Student: The target is a bacterial mRNA interferase, with this sequence: MTEPRKTPKCGEVWWVDLEPVKGREQGGRRPCLIVSVDEFNRLPHGLVWTVPITSNIRFKHAFAVTARPPDGGLKVESLILAHQLRTLSTERLAKRAGVIPNAVFDEVKKRLALALGF

The starting nanobody, numbered sequentially like the target, is: EVQLAESGGGLVEPGGSLRLSCAASGRTFRDYRMGWGRQAPGKQRELVATITSSGKANYVDSVKGRFTISRDNAKNTVYLQMNSLKPEDTAVYYCNADPESEPWSDNDSWGQGTQVTVSS

In silico complex, binder last:
């Protein structure tokens, strides 16, 4: 179901359809975290900056941040992969899952700042 | 598919308690992790508690220590015991079911909701 208007906010977790031409398998969508600020997300360009989330907790490393259910609408322990920053079109955002706690988001911001040299 | 029916909502004073129930029908209840979400007025629905098929419970910080999720597999029922209720707990509460065969998906099932109102 397409929401009437997708207005993603910083800190929200969204299900993303990265390849709509390849078709979507049920349960095959990938969650992502919106890291761009609300002012950026509202611009008419229709873009957001995201980092992916994985359930494969064996990927733990310095740039991964642990997220625990039910934070962000996540159902299992997951890793937020701050080093895999990606610009996405808001058209790729399928469904809002939730919002992560500020403390978890702050850890993601630390990793992004480190990777970018801020 | 699973069908979910919530009950037990109502009006309660701050500091009071309520017990919500969710009856599940359809596929085998044991295959699902269950949960409760809530939608406060003007807000989006947020998951607040989950319980795995094996009984492991998880909570958001705002309800931890006050709410207890439990399940009775023989009755295909999940419960939310809500203690020390506060006005900010006022919301429509929804039962959630998600197959454990998938780590997470956007095709989980939600019930129709039961209103909880905490007012002085």
């Amino acid at each position: 179901m397409t929401e009437p208007r997708k207005t993603p906010k910083c800190g929200e977790v969204w299900w993303v359809d990265l390849e709509p031409v390849k078709g979507r398998e049920q349960g095959g969508r990938r969650p992502c975290l919106i890291v761009s600020v609300d002012e950026f997300n509202r611009l008419p360009h229709g873009l957001v900056w995201t980092v992916p989330i994985t359930s494969n907790i064996r990927f733990k490393h310095a740039f991964a941040v642990t997220a625990r259910p039910p934070d962000g609408g996540l159902k299992v322990e997951s890793l937020i992969l701050a080093h895999q920053l990606r610009t996405l079109s808001t058209e790729r955002l399928a469904k809002r899952a939730g919002v992560i706690p500020n403390a978890v988001f702050d850890e993601v911001k630390k990793r992004l700042a480190l990777a970018l040299g801020f | 598919e699973v069908q979910l029916a919530e009950s037990g909502g109502g009006l309660v004073e701050p500091g009071g308690s309520l017990r919500l129930s969710c009856a599940a029908s359809g596929r085998t209840f044991r295959d699902y992790r269950m949960g409760w979400g809530r939608q406060a007025p003007g807000k989006q629905r947020e998951l607040v508690a989950t319980i795995t098929s094996s009984g492991k419970a998880n909570y958001v910080d705002s309800v931890k220590g006050r709410f207890t999720i439990s399940r009775d597999n023989a009755k295909n029922t999940v419960y939310l015991q809500m203690n020390s209720l506060k006005p900010e707990d006022t919301a429509v509460y929804y039962c959630n079911a998600d197959p454990e065969s998938e780590p997470w998906s956007d095709n989980d099932s939600w019930g129709q909701g039961t209103q909880v109102t905490v007012s002085s």

Tutor: All the structures and binding outcomes here are computed, not measured.

Student: Binder Ser105, in CDR3, only grazes target Trp15. Is there any binding benefit from S105A?

Tutor: None. It is a large predicted liability. Ala105 makes no lasting contact. The binder gains hydrogen bonds from Arg33 and Trp104, but loses Asp98's salt bridge to target Lys75 and Asp106's backbone hydrogen bond to target Lys95. The serine may help shape the loop.

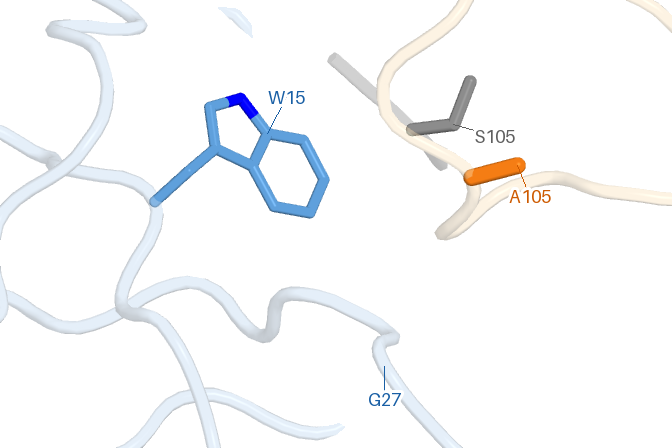
S105A near target Trp15 and Gly27, with the old side chain gray, the new one orange and target residues blue. In every panel, a dashed line is a polar contact in that particular model; some don't hold up in repeat predictions, and the text doesn't count them.

Student: Binder Trp104, in CDR3, rests against target Trp15, Pro31, Ile53, Thr54 and Ser55. Does W104Y sacrifice binding strength?

Tutor: No, predicted strength improves, and this variant becomes the parent for further mutations. Tyr104 keeps those contacts, reaches target Val76, and hydrogen-bonds to target Ser78 and the backbone of Thr54 and Ser55. Binder Asn96 gains a hydrogen bond to target Lys75, and binder Pro103 meets Val76. The smaller ring probably fits this pocket better.

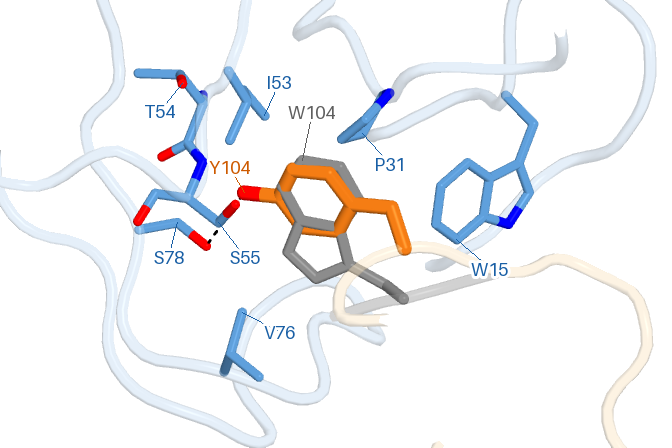
W104Y among target Trp15, Pro31, Ile53, Thr54, Ser55, Val76 and Ser78.

Student: Binder Arg33, in CDR1, lies against target Lys75, a like charge. Does R33Q make a better or a worse binder?

Tutor: A worse binder, by prediction. Gln33 still touches the lysine and hydrogen-bonds to its backbone, with the repulsion gone, so the contacts don't explain the loss.

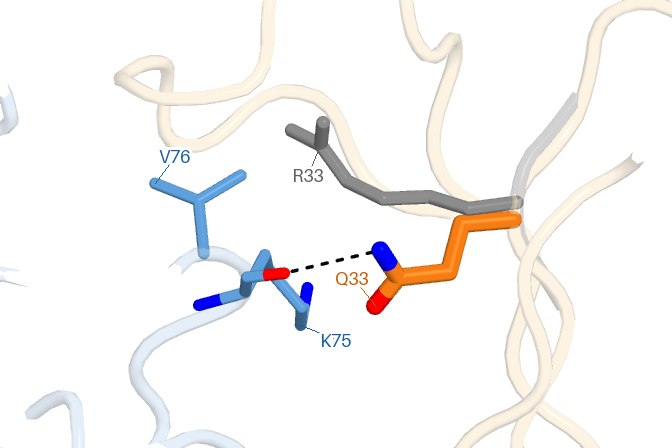
R33Q beside target Lys75 and Val76.

Student: Binder Asp106, in CDR3, touches target Trp15, forms a salt bridge with Arg29 and makes a backbone hydrogen bond to Lys95. Is D106P affinity-enhancing, affinity-reducing or affinity-neutral?

Tutor: Affinity-enhancing in the model, so the parent now carries W104Y and D106P. Pro106 gives up the salt bridge but keeps the hydrogen bond and lies against both Trp15 and Arg29. Binder Asp98 also settles against target Lys75. Proline may stiffen the loop in a shape that suits this surface.

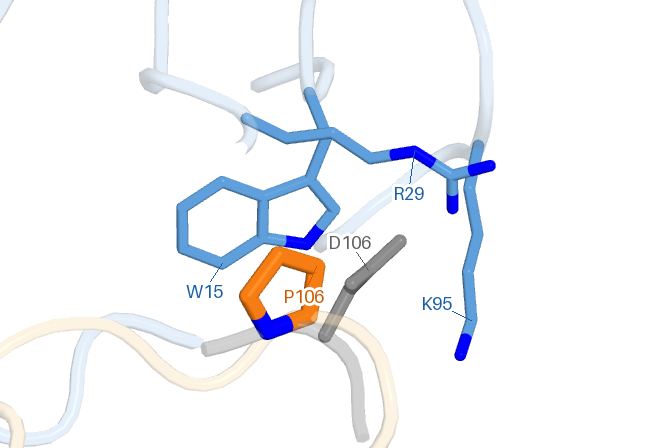
D106P with target Trp15, Arg29 and Lys95.

Student: Binder Tyr104 hydrogen-bonds to target Thr54, Ser55 and Ser78. Following Y104F, how does the variant compare with the parent?

Tutor: It is predicted to bind comparably, and tyrosine stays. Phe104 loses those bonds and trades target Val76 for Ile53, but occupies the same pocket. That suggests the ring's fit matters more than the hydroxyl.

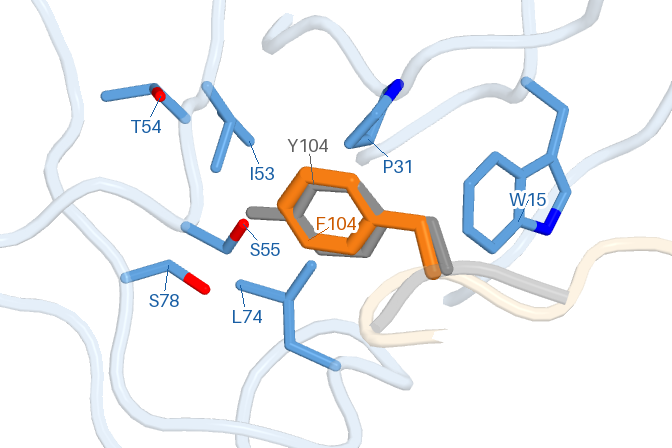
Y104F among target Trp15, Pro31, Ile53, Thr54, Ser55 and Ser78.

Student: Binder Asn107, in CDR3, just brushes target Arg29 and Lys95. Were the binder to carry N107V, how would it fare?

Tutor: Likely far worse than the parent, the prediction says. Val107 has no stable target contact, and little contact is lost to explain the drop. Perhaps a beta-branched residue distorts the loop's backbone.

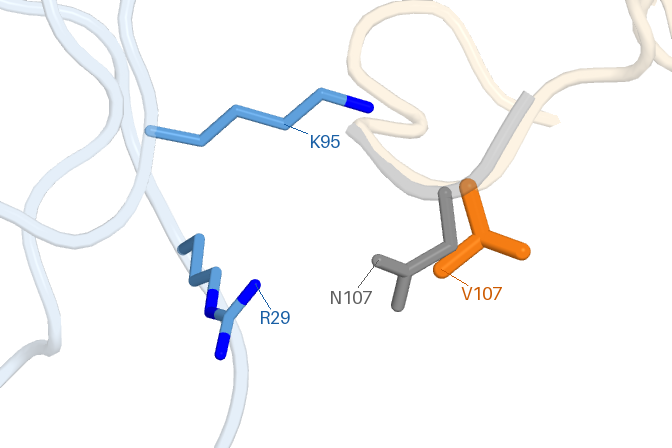
N107V near target Arg29 and Lys95.

Student: Binder Asn58, in CDR2, touches target Pro69. Any binding benefit from N58H?

Tutor: No predicted benefit and no harm, so asparagine stays. His58 touches the same proline, a contact that seems to accept either side chain.

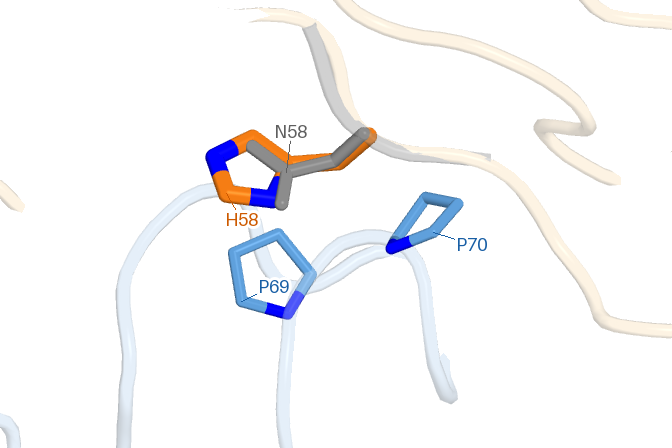
N58H beside target Pro69 and Pro70.

Student: Binder Pro103, in CDR3, sits against target Ser55 and Val76. Does P103A sacrifice binding strength?

Tutor: No, modelled strength is preserved, though the parent keeps proline. Ala103 contacts only Val76, so a small side chain appears sufficient here.

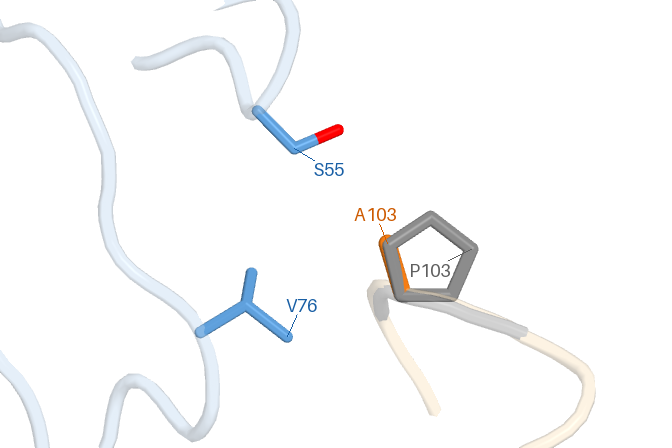
P103A with target Ser55 and Val76.

Student: Binder Tyr104 spans the target pocket from Trp15 and Pro31 to Thr54, Ser55, Val76 and Ser78. Does Y104I give a better or a worse binder?

Tutor: A much worse one, as computed. Ile104 reaches only Trp15 and Pro31, and binder Asp98 no longer lies snugly against target Lys75. A short, branched chain probably cannot fill the space that a flat ring does.

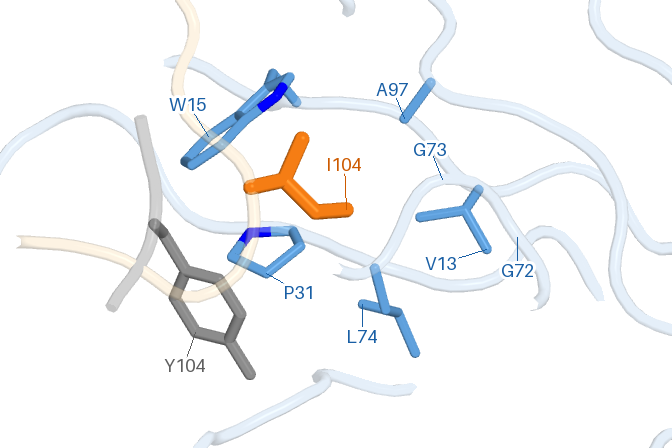
Y104I with nearby target residues, including Trp15, Pro31 and Leu74.

Student: Back to binder Asn107, at the edge of target Arg29 and Lys95. How would you categorise N107D?

Tutor: Affinity-neutral by prediction, and it isn't carried forward. Asp107 forms a salt bridge with Arg29, which may only repay the cost of shedding water. Aspartate resembles asparagine in shape, as valine does not, so shape seems to count for more than charge here.

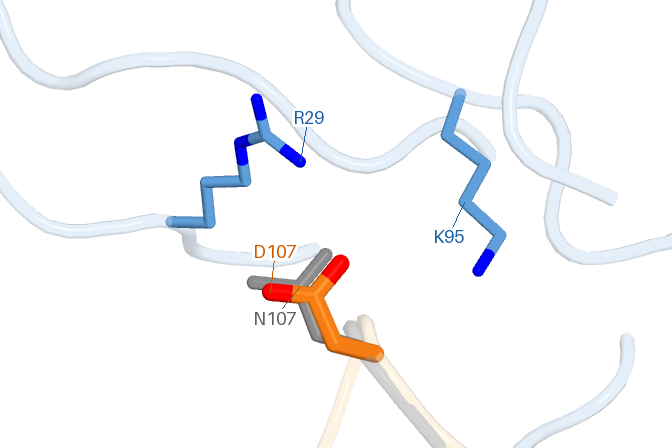
N107D near target Arg29 and Lys95.

Student: Binder Asn96, in CDR3, hydrogen-bonds to target Lys75. Following N96E, how does binding compare with the parent's?

Tutor: It is predicted to be far worse. The variant has no reliable placement on the target, so its contacts can't be read. Glutamate's charge should suit a lysine, but it may be too long, or too near the binder's other acidic groups.

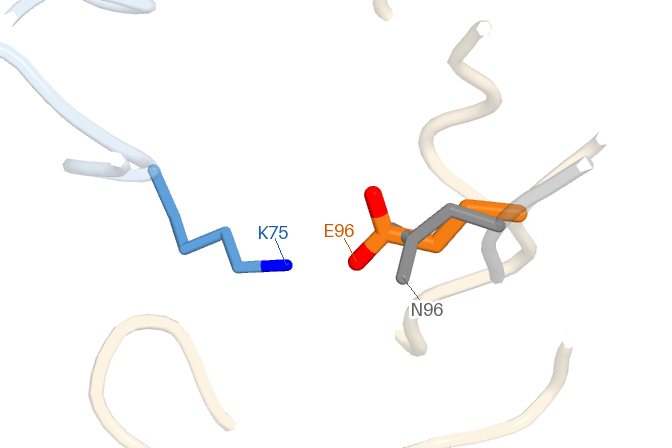
N96E beside target Lys75.

Student: Binder Tyr104 sets its ring against target Trp15, Pro31 and Val76. Were the binder to carry Y104K, how would it fare?

Tutor: It is expected to fare far worse than the parent. No dependable bound arrangement emerges. Plausibly, a flexible, charged chain is a poor substitute for a ring among these nonpolar residues.

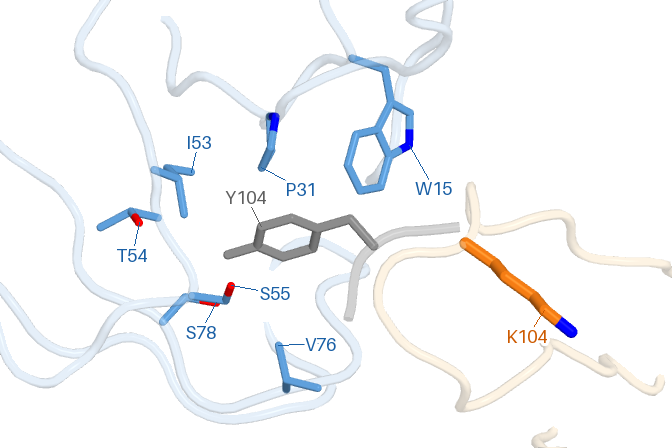
Y104K laid onto the parent's pose, among target Trp15, Pro31, Thr54, Ser55, Val76 and Ser78.

Student: Binder Tyr104 both fills that pocket and hydrogen-bonds within it. With Pro106 now in the binder, is there any benefit from the reversal, Y104W?

Tutor: None. It is a predicted liability. Trp104 touches target Trp15, Pro31, Ile53, Thr54 and Ser55 but lacks the hydrogen bonds, and neither it nor binder Pro103 reaches target Val76. Since phenylalanine manages without those bonds, bulk is the likelier problem.

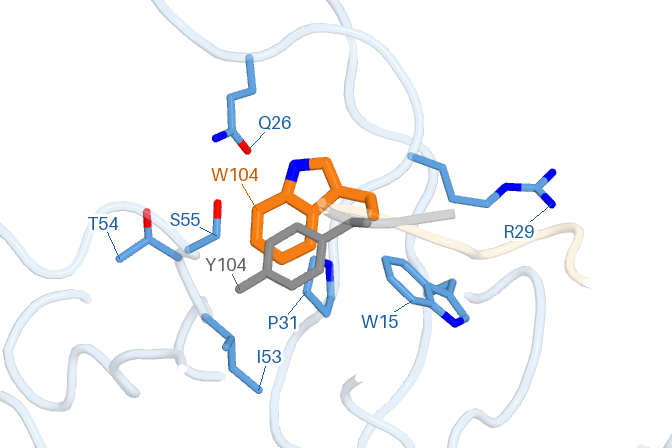
Y104W among target Trp15, Arg29, Pro31, Ile53, Thr54 and Ser55.

Student: Binder Pro103 contacts target Ser55 and Val76. Does P103M sacrifice binding strength?

Tutor: Yes, predicted strength is sacrificed. Met103 keeps only Val76, and binder Tyr104 loses its hydrogen bond to the target's Thr54 backbone. Alanine drops the Ser55 contact harmlessly, so the longer methionine may be nudging the neighbouring ring out of place.

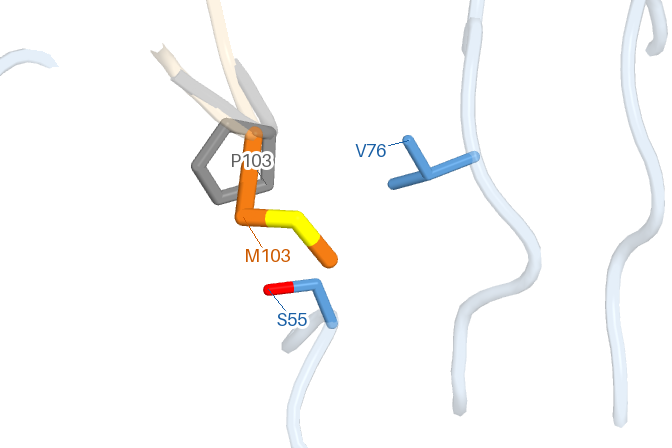
P103M with target Ser55 and Val76.

Student: Binder Pro106 leans on target Trp15 and Arg29, with a backbone hydrogen bond to Lys95. Does P106T make the binder better or worse?

Tutor: Worse, in the model. Thr106 touches Trp15 and Arg29 and hydrogen-bonds to the arginine, but the Lys95 bond goes, as does binder Pro103's contact with target Ser55. This fits the idea that proline holds the loop in position.

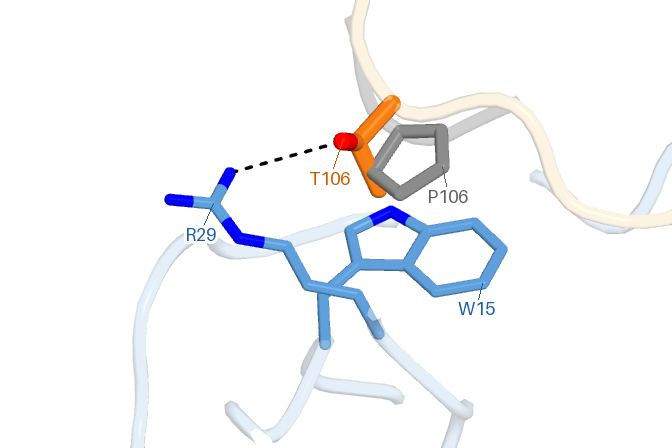
P106T against target Trp15 and Arg29.

Student: Binder Thr50, in CDR2, makes only glancing contact with target Pro70. Does T50Y enhance affinity, reduce it or leave it alone?

Tutor: It sharply reduces predicted affinity. Tyr50 lies against target Lys75. No lost contact accounts for the drop, though a large ring might crowd a lysine that the binder already surrounds.

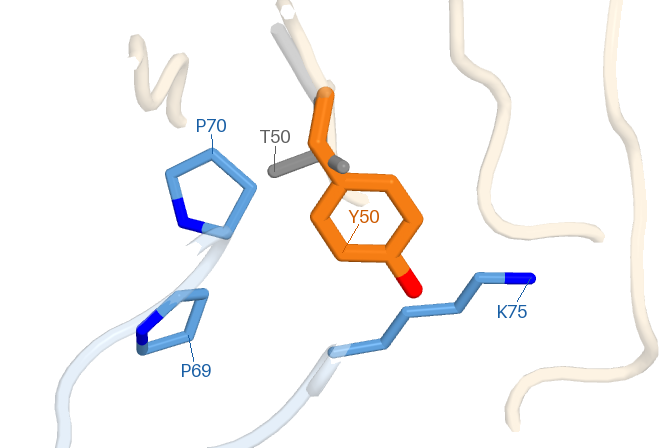
T50Y near target Pro69, Pro70 and Lys75.

Student: Binder Asp108, in CDR3, forms salt bridges with target Lys75 and Lys95. Following D108W, how does the variant compare with the parent?

Tutor: It is predicted to bind far worse. Trp108 touches Lys75, but both salt bridges are gone. Extra surface apparently cannot replace the negative charge between two lysines.

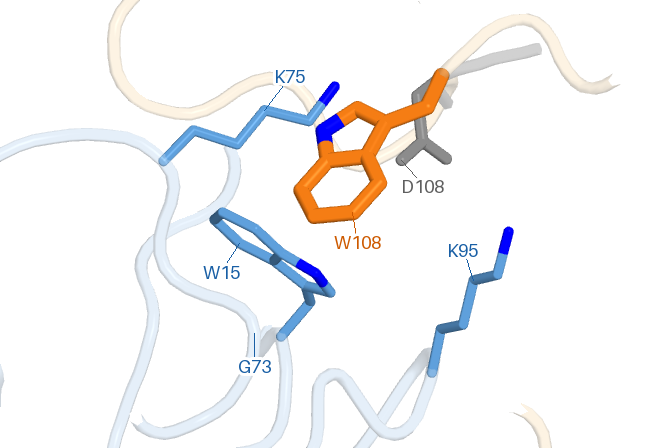
D108W with target Trp15, Gly73, Lys75 and Lys95.

Student: Binder Asp98, in CDR3, nestles against target Lys75 in a salt bridge. Were the binder to carry D98Y, how would it fare?

Tutor: Likely far worse than the parent. The prediction settles on no trustworthy complex, so the cause is uncertain, but exchanging the lysine's charge partner for a bulky ring is a plausible one.

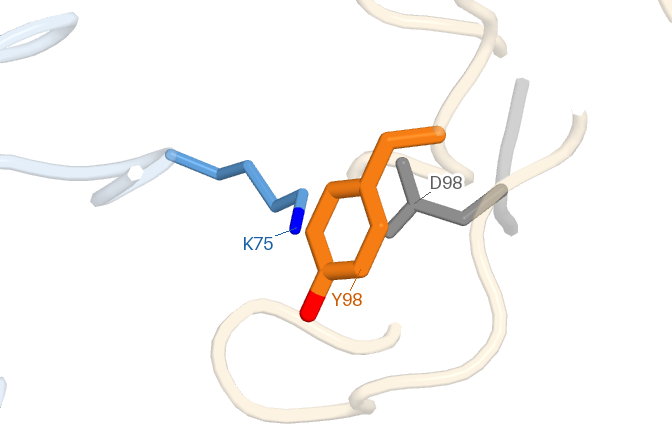
D98Y beside target Lys75.

Student: Given binder Asp108's pairing with target Lys75 and Lys95, is there any binding benefit from D108Y?

Tutor: None. It is a severe predicted liability, and the variant can't be placed with confidence. As with tryptophan, the lost charge is a likely cause, although added bulk could contribute to both results.

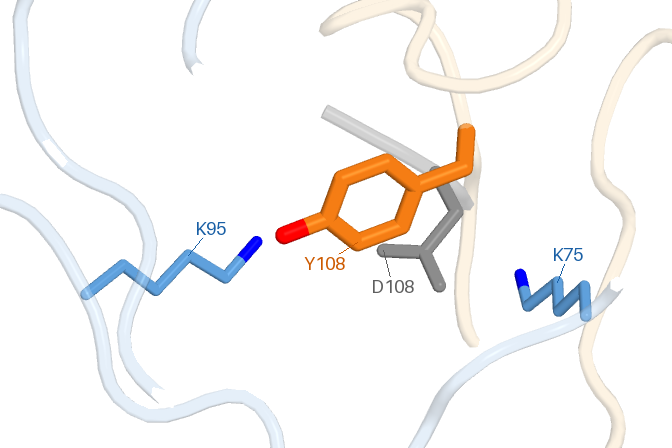
D108Y laid onto the parent's pose, near target Lys75 and Lys95.

Student: Which design comes out best overall?

Tutor: The one carrying W104Y and D106P. It is predicted to bind far better than the starting nanobody, with a confidently modelled interface.

Its sequence is: EVQLAESGGGLVEPGGSLRLSCAASGRTFRDYRMGWGRQAPGKQRELVATITSSGKANYVDSVKGRFTISRDNAKNTVYLQMNSLKPEDTAVYYCNADPESEPYSPNDSWGQGTQVTVSS

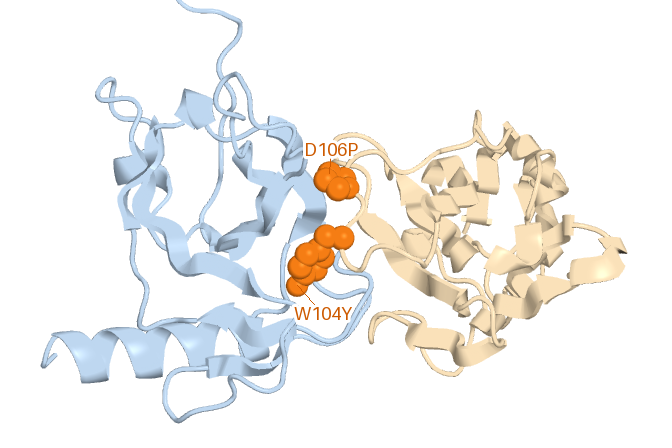
The whole final complex, with the target pale blue, the binder pale orange and the side chains from W104Y and D106P as orange spheres.

Student: What does this target want from a binder?

Tutor: The predictions favor an interface carried mainly by CDR3. At binder position 104, they favor a single aromatic ring, tyrosine or phenylalanine, in the pocket by target Trp15 and Pro31. Tryptophan does worse, and isoleucine and lysine far worse. Around that ring, the loop prefers proline or alanine at 103, serine over alanine at 105, proline at 106, and asparagine or aspartate at 107.

They also favor short polar and acidic side chains around target Lys75: binder Asn96, Asp98 and Asp108, the last also pairing with target Lys95. Binder Arg33 does better than glutamate there, despite its charge. In the binder's framework, Gln44 and Glu46 meet target Arg96, and Leu47 and Val60 meet target Pro70, though no variant tests their worth.

The predictions argue against large rings at binder positions 50, 98 and 108, glutamate at 96 and methionine at 103. They also warn against assuming that a loop residue is free to change because it hardly meets the target.